# Substitutions in an antibody Fv directed at MsrB

The target was the MsrB domain of peptide methionine sulfoxide reductase MsrA/MsrB from Streptococcus pyogenes serotype M3.

Target (residues written without a prefix): ATEIKAKLSADEYRVTQKNETEKAFSNRYWDSFDAGIYVDVVTGEPLFSSKDKFESGCGWPSFSRPISPDVVRYKEDKSFNMTRTEVRSRSGNSHLGHVFTDGPKDQGGLRYCINSLSITFIPK

Starting Fv (heavy chain H:, light chain L:, each numbered sequentially): VH: QVQLVQSGAEVKKPGASVKVSCKAFGYTFINSIIHWVRQAPGQGLEWVGWIIIDSGLTRYAQKFQGRVTMTRDTSISTAYMELSRLRSDDTAVYYCARNNEDGPLQFESWGQGTMVTVSS VL: DIQMTQSPSSVSASVGDRVTIACQASQYISTTLNWYQQRPGKAPQLLIYAASYLHSGVPSRFSGSGSGTDFTLTINSLQPEDFATYYCQQSKGGLFTFGGGTKLEIK

Computed backbone of the complex, before any changes:
Amino acid sequence: ATEIKAKLSADEYRVTQKNETEKAFSNRYWDSFDAGIYVDVVTGEPLFSSKDKFESGCGWPSFSRPISPDVVRYKEDKSFNMTRTEVRSRSGNSHLGHVFTDGPKDQGGLRYCINSLSITFIPK
Amino acid sequence: QVQLVQSGAEVKKPGASVKVSCKAFGYTFINSIIHWVRQAPGQGLEWVGWIIIDSGLTRYAQKFQGRVTMTRDTSISTAYMELSRLRSDDTAVYYCARNNEDGPLQFESWGQGTMVTVSS
Amino acid sequence: DIQMTQSPSSVSASVGDRVTIACQASQYISTTLNWYQQRPGKAPQLLIYAASYLHSGVPSRFSGSGSGTDFTLTINSLQPEDFATYYCQQSKGGLFTFGGGTKLEIK
């Protein structure tokens, strides 16, 4: 906790460790489509590839799949009349965002809606 | 239950400005994006712009750049759209609409509309 | 400035008919497309989001399809309450554009 807090900006810490959500259309990667990979801001483990990034219109970076199925973990978030699936990184146990089932059907139908503050872009 | 209640009809002369309000009920206003969409009599829908309620960040359709200003007052859960230098082809019903919080951007909840008439 | 072209602008049909409405984007928009129904004197209502997903409470006779630039709304077995105007709407990049609308009338 103390080591993680020292490594991260205040905003990165609140999003990854305290499960806060960034503002739509006002975050680093929502409209970026440069070639490369997105790594865990805490550990540097690769999480998503630009090849799987797509325009969802939702105002956050969206991916159809993680770079490997093993790099993320899922927690069910039960609210009244709602079930959402939180996505966390396996290596950093960082809150990344949520996965939804309204993604492009030809890419598996999933939309990983990810906070920009949970990831860092490494260019190709 | 989500509800958006708009201010009443307005009659304006060319060159004037109009400010339409949209008061939100039944959800946490600061966590939303409010859109404005207009419809001239007998015509289709036209997107005007949006405002992120928390930050005040706005985005406008190119057609309205320089003539529209969207604001909000979070203390009374109200969004505003002001359109200046009015002309007769600005005559329309103006709707506010709220995005779905958890899904793709779509206009799930709509206000009742505000008729704005611009005539000499 | 993505332009959305709907066709036809109007269509006459009878109860029980199958109707297809097309929407074409001027550039690639993936699946960032919604469909709305508007009855006379009323605000629009969401029907389809993300090109092909039915909004809650929308009858299964409505379906959406397409990706990229070409999209279709299909209504199977028209009902009396389906006579309305239909709009497509794109949301790519946080900018929104409606199609010109398609008025569906009783034959």

All structures and binding effects here were computed, not measured, and may be mistaken.

## H:D102P

The first candidate, H:D102P in CDR-H3, was predicted to be tolerated, without gain. The aspartate had formed a salt bridge with target R84 and rested against M82. Proline cannot pair charges, but the complex could not be modelled reliably, so why this cost nothing was unclear. The starting design remained the current lead.

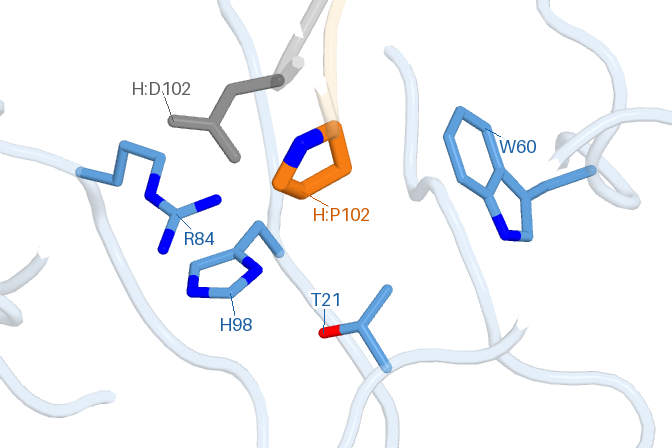
H:D102P near T21, W60, R84 and H98, with the old binder overlaid on the new pose (old side chain gray, new orange, target residues blue). In every panel, a dashed line is a polar contact in that particular model; the description keeps to bonds found in a majority of the models.

## L:S30R/L:Y53K/L:S91H

Changing all three light-chain CDRs with L:S30R/L:Y53K/L:S91H gave a poorer predicted binder. The serines had only grazed the target, whereas L:Y53 had packed against T101, D102 and K105 and hydrogen-bonded to the backbone of T101 and G103. Losing that ring was a plausible cause, although the new pose was too uncertain to confirm it.

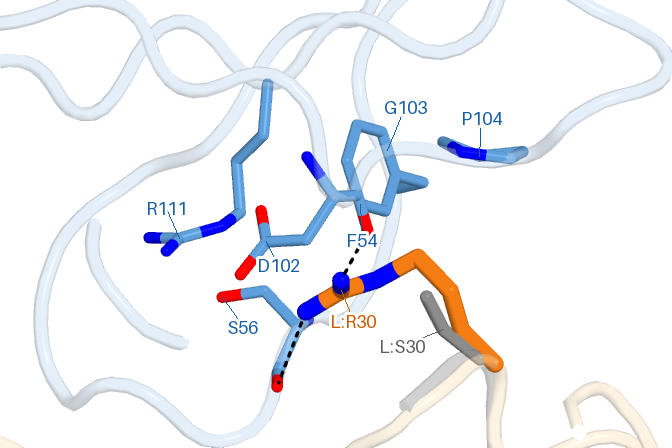
L:S30R with F54, S56, D102 and R111, the old binder overlaid on the new pose.

## H:S55D/H:L105W/L:G93K

H:S55D/H:L105W/L:G93K was predicted to be damaging. Beforehand, H:S55 had touched K23, H:L105 had nestled against F25, G57 and C58, and the L:G93 backbone had hydrogen-bonded to E55. Tryptophan may have been too bulky for the leucine's site, but with three substitutions and no dependable pose, that remained a guess.

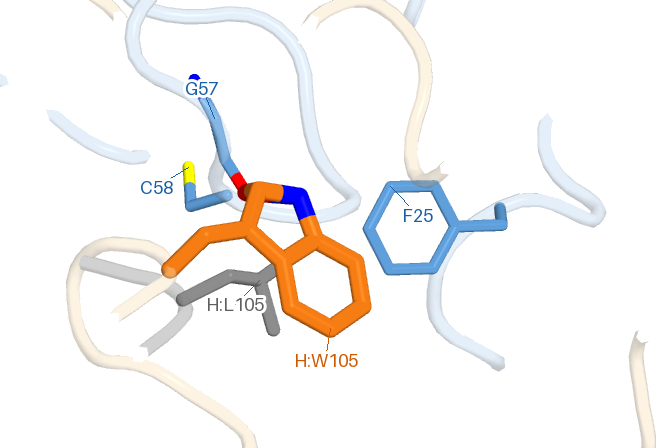
H:L105W beside F25, G57 and C58.

## H:P104E/H:L105W/L:T32Q

The candidate H:P104E/H:L105W/L:T32Q was a poorer predicted binder, and its placement was uncertain. Besides replacing the leucine, it removed a proline lying against target D102 and R111 and a CDR-L1 threonine against E55 and S56. Both candidates containing H:L105W had lost ground, which cast suspicion on the tryptophan without isolating it.

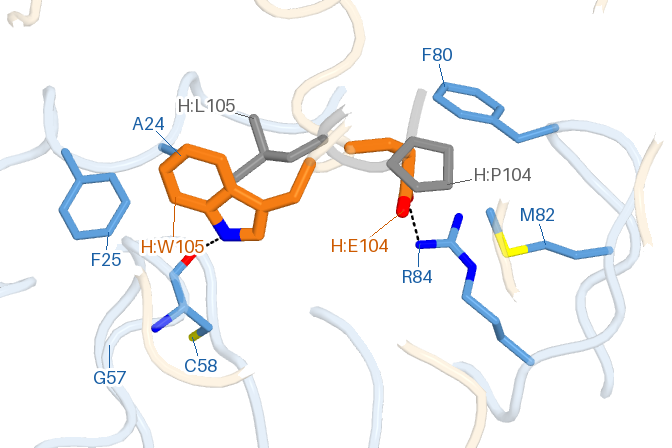
H:L105W and H:P104E with F25, G57, C58 and R84, the old binder overlaid on the new pose.

## L:G93K

On its own, L:G93K in CDR-L3 was predicted to be advantageous, and this candidate became the current lead. The backbone hydrogen bond to E55 survived, and the lysine added packing against W30, presumably through its long aliphatic stem. Elsewhere, L:S52 engaged K105 more closely, while H:D54 lost its salt bridge with K23 and H:D102 left M82. The lysine was therefore an unlikely cause of the earlier triple's setback.

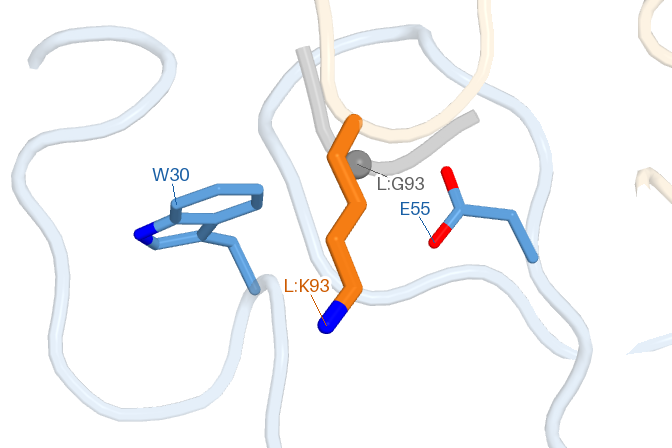
L:G93K beside W30 and E55.

## H:D102W

H:D102W produced a better predicted binder and was carried forward. The salt bridge with R84 gave way to packing against W60, F80, M82 and R84, plus a backbone hydrogen bond to R111. H:N31 also reached F80, although H:P104 slipped off R111. The broad indole apparently suited this largely aromatic and nonpolar patch well enough to outweigh the lost charge pair.

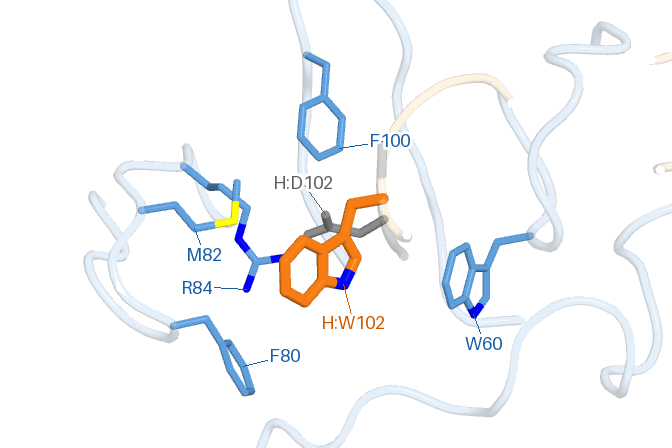
H:D102W among W60, F80, M82, R84 and F100.

## H:G103K/H:Q106Y/H:F107M

The CDR-H3 triple H:G103K/H:Q106Y/H:F107M was predicted to be slightly advantageous and became the current lead. H:K103 only brushed C58 and R111, as the glycine had, and neither H:106 nor H:107 held a lasting target contact before or after. H:P104 regained R111, while H:L105 lost its packing against G57. These contacts did not explain the gain; a change in loop shape was one possibility.

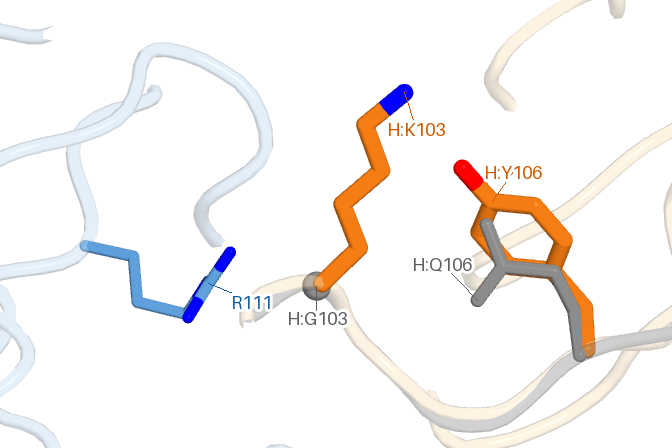
H:G103K and H:Q106Y, shown with R111.

## H:N100E/H:W102E/L:K93G

H:N100E/H:W102E/L:K93G was predicted to be tolerated, leaving the current lead in place. H:E102 gave up F80 and M82 but kept W60 and the backbone bond to R111, and it restored the salt bridge with R84. L:G93 lost W30, while H:100 stayed at the fringe of M82. The charge pair, with new contacts such as H:I52 against F25, may have offset the lost packing.

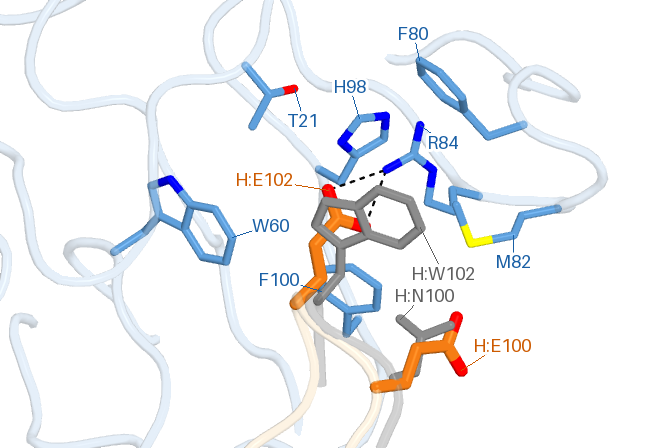
H:W102E and H:N100E with W60, F80, M82 and R84.

## L:K93G

The reversion L:K93G alone was predicted to be damaging, so the lysine stayed. Glycine preserved the backbone bond to E55 but lost W30, and H:W102 shifted from F80 and M82 toward T21, F100 and C113. This supported a role for the lysine's packing and suggested that the heavy-chain substitutions in the preceding candidate had compensated for its removal.

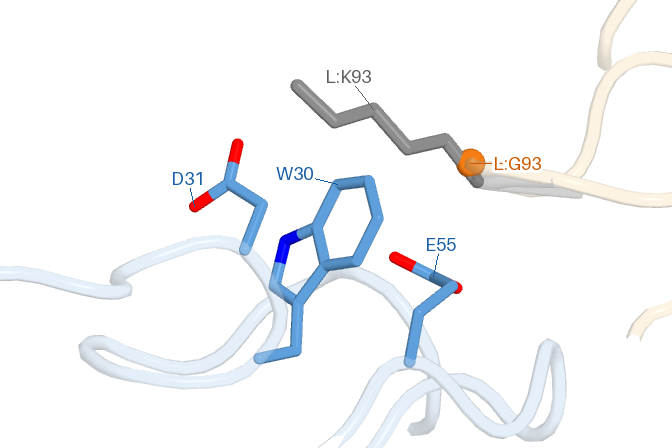
L:K93G beside W30, D31 and E55.

## H:N31D

In CDR-H1, H:N31D left predicted binding essentially unchanged and was not kept. The asparagine had leaned on F80, which the aspartate scarcely reached. H:W102 also lost F80 and L:T32 lost S56, while L:K93 gained a salt bridge with target D31. The gains and losses seemed to cancel.

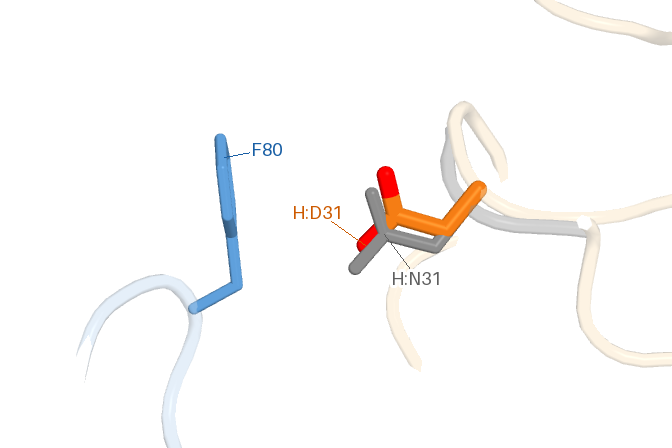
H:N31D beside F80.

## H:N100D/H:W102P/L:K93G

Combining H:N100D/H:W102P/L:K93G made a poorer predicted binder. Proline lay against W60 and F100 and retained the backbone bond to R111, but it neither covered F80 and M82 nor offered a charge to R84. H:D100 made no stable contact, and L:G93 lost W30. Because L:K93G alone had been unfavorable, the proline need not have been harmful; it may simply have failed to compensate.

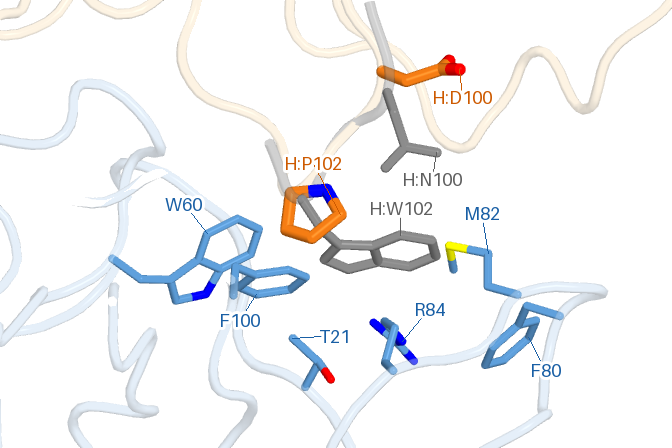
H:W102P and H:N100D with W60, F80, M82, R84 and F100.

## H:I52V/H:W102G/L:F96L

H:I52V/H:W102G/L:F96L was probably a poorer predicted binder and was set aside. H:G102 still made the backbone bond to R111, but the packing against W60, F80 and M82 vanished. H:52 stayed marginal near F25, and L:96 had no persistent target contact in either form. The vacated tryptophan site was the likeliest explanation, though it was not tested separately.

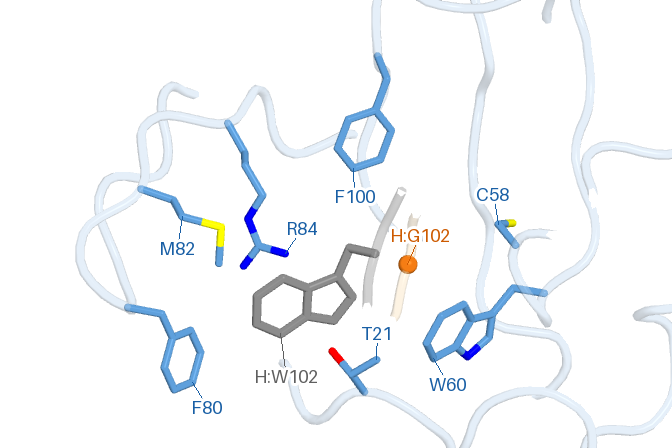
H:W102G among W60, F80, M82, R84 and F100.

## H:W102E/L:K93G/L:F96L

The candidate H:W102E/L:K93G/L:F96L was a slightly better predicted binder and took over as the current lead. Glutamate exchanged the tryptophan's nonpolar contacts for packing and a salt bridge with R84, keeping the backbone bond to R111. L:G93 again lost W30, and L:L96 had no steady hold on the target. Both candidates that withstood removal of the lysine carried H:E102, which pointed to the charge pair, although an indirect contribution from L:F96L could not be excluded.

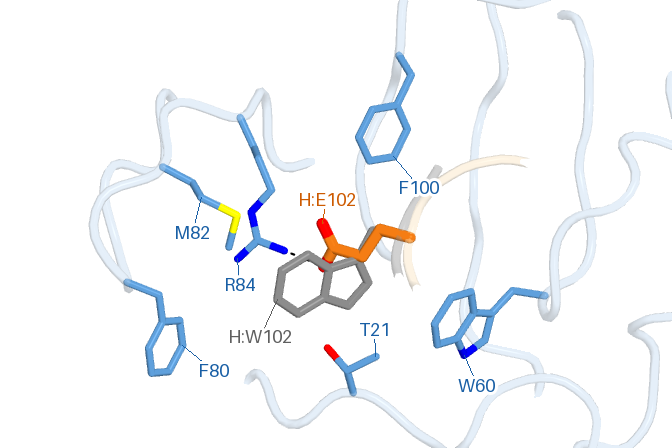
H:W102E with W60, F80, M82, R84 and F100.

## H:E102D

Shortening the acid with H:E102D was predicted to be tolerated but brought no advantage, so glutamate stayed. Aspartate preserved the R84 salt bridge and the backbone bond to R111, and it packed against F100 instead of R84. In this loop, the exact reach of the carboxylate appeared to matter little.

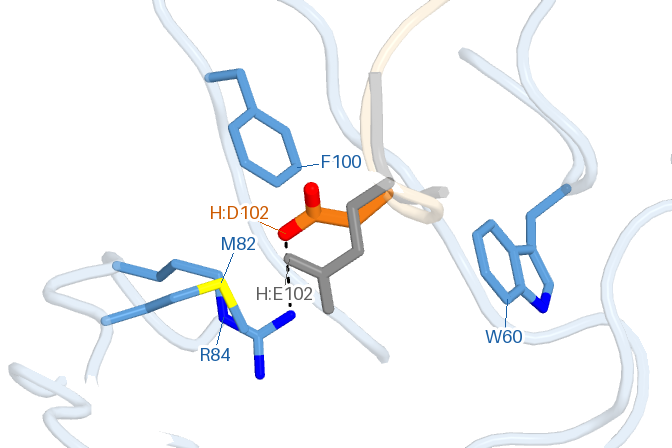
H:E102D near W60, M82, R84 and F100.

## H:K103G

The reversion H:K103G was predicted to be damaging. Either residue only skimmed G57, C58 and R111, so direct contacts did not account for the difference. H:E102 lost its packing against R84, even as a few contacts formed elsewhere. The lysine, which was retained, may have acted through loop conformation, since glycine allows the backbone much more freedom.

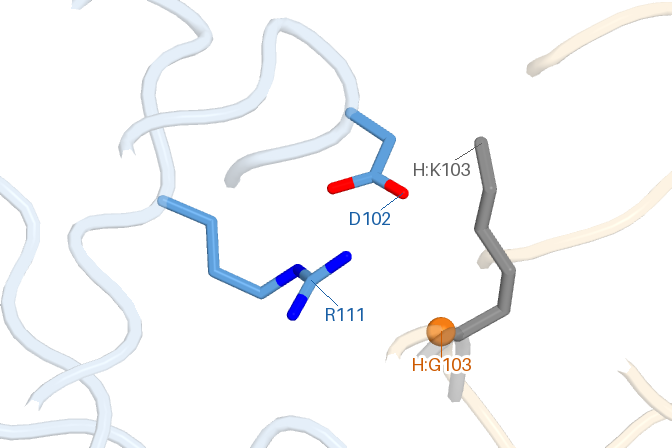
H:K103G with target D102 and R111.

## H:W50Y/L:S30N/L:G93W

H:W50Y/L:S30N/L:G93W was a far poorer predicted binder. In the current lead, H:W50 of CDR-H2 rested on F25, L:S30 lay at the edge of E55, and the L:G93 backbone bonded to E55. A smaller ring against F25 or a bulky indole in CDR-L3 could each have been disruptive, but no trustworthy pose emerged to tell them apart.

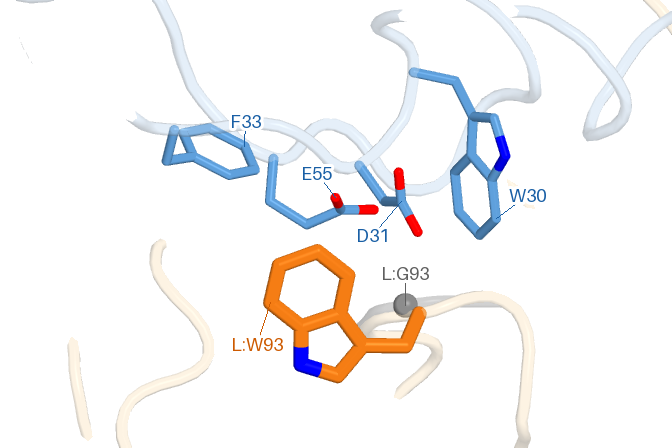
L:G93W near W30, D31, F33 and E55.

## H:E102D/H:K103G/H:P104G

H:E102D/H:K103G/H:P104G was predicted to be damaging and was not adopted. Aspartate kept the salt bridge and backbone bond, but H:G104 lost the proline's packing against R111, and H:E101 came away from W60. Adjacent glycines may have loosened the loop. Since H:K103G was already unfavorable alone, the separate cost of removing the proline remained unknown.

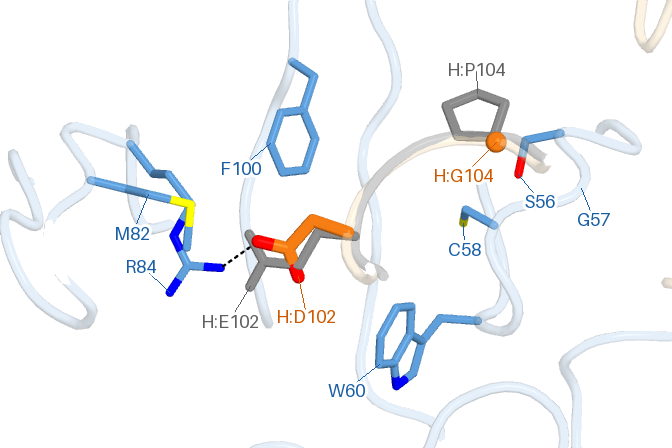
H:E102D and H:P104G with S56, G57, C58, W60 and R84.

## The resulting design

The best design overall came from the H:W102E/L:K93G/L:F96L candidate: VH: QVQLVQSGAEVKKPGASVKVSCKAFGYTFINSIIHWVRQAPGQGLEWVGWIIIDSGLTRYAQKFQGRVTMTRDTSISTAYMELSRLRSDDTAVYYCARNNEEKPLYMESWGQGTMVTVSS VL: DIQMTQSPSSVSASVGDRVTIACQASQYISTTLNWYQQRPGKAPQLLIYAASYLHSGVPSRFSGSGSGTDFTLTINSLQPEDFATYYCQQSKGGLLTFGGGTKLEIK

Relative to the start, it carried H:D102E/H:G103K/H:Q106Y/H:F107M/L:F96L. It was a far better predicted binder, with an interface modelled at moderate confidence.

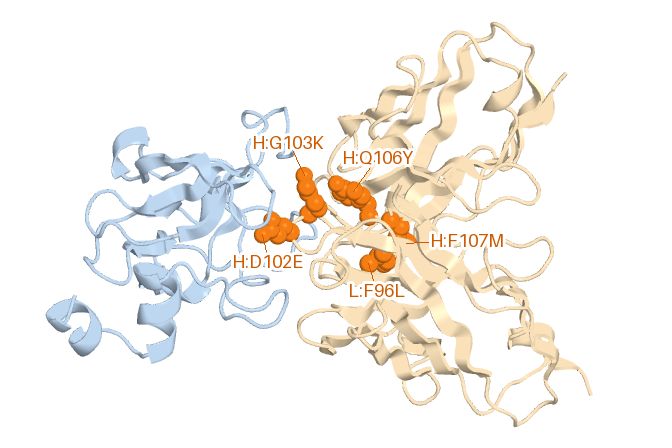
The final complex, with the target pale blue, the binder pale orange and side chains that differ from the start as orange spheres.

## What the predictions favored

In CDR-H3, the predictions favored either an acid at H:102 paired with R84 or a tryptophan spread over W60, F80 and M82. Glutamate and aspartate were about equivalent in the final loop. Lysine was preferred to glycine at H:103 despite minimal contact. The best design also retained H:P104 against R111 and H:L105 against F25, with the leucine's backbone bonded to G57.

Around that loop, the models placed hydrophobic H:W50, H:I52 and H:L57 over A24 and F25. L:S52 held K105, and aromatic L:Y53 lay along target D102, G103 and K105. L:T32, L:K92 and the L:93 backbone gathered around E55. Lysine at L:93 added packing against W30 and was favored alongside H:W102, although the best design did without it.

The predictions argued against glycine at H:103 and, less firmly, at H:102. Every candidate that replaced H:W50, H:P104, H:L105 or L:Y53 was also a poorer predicted binder. Those positions were only changed in combination, so keeping their aromatic or compact nonpolar side chains was the cautious choice rather than a demonstrated requirement.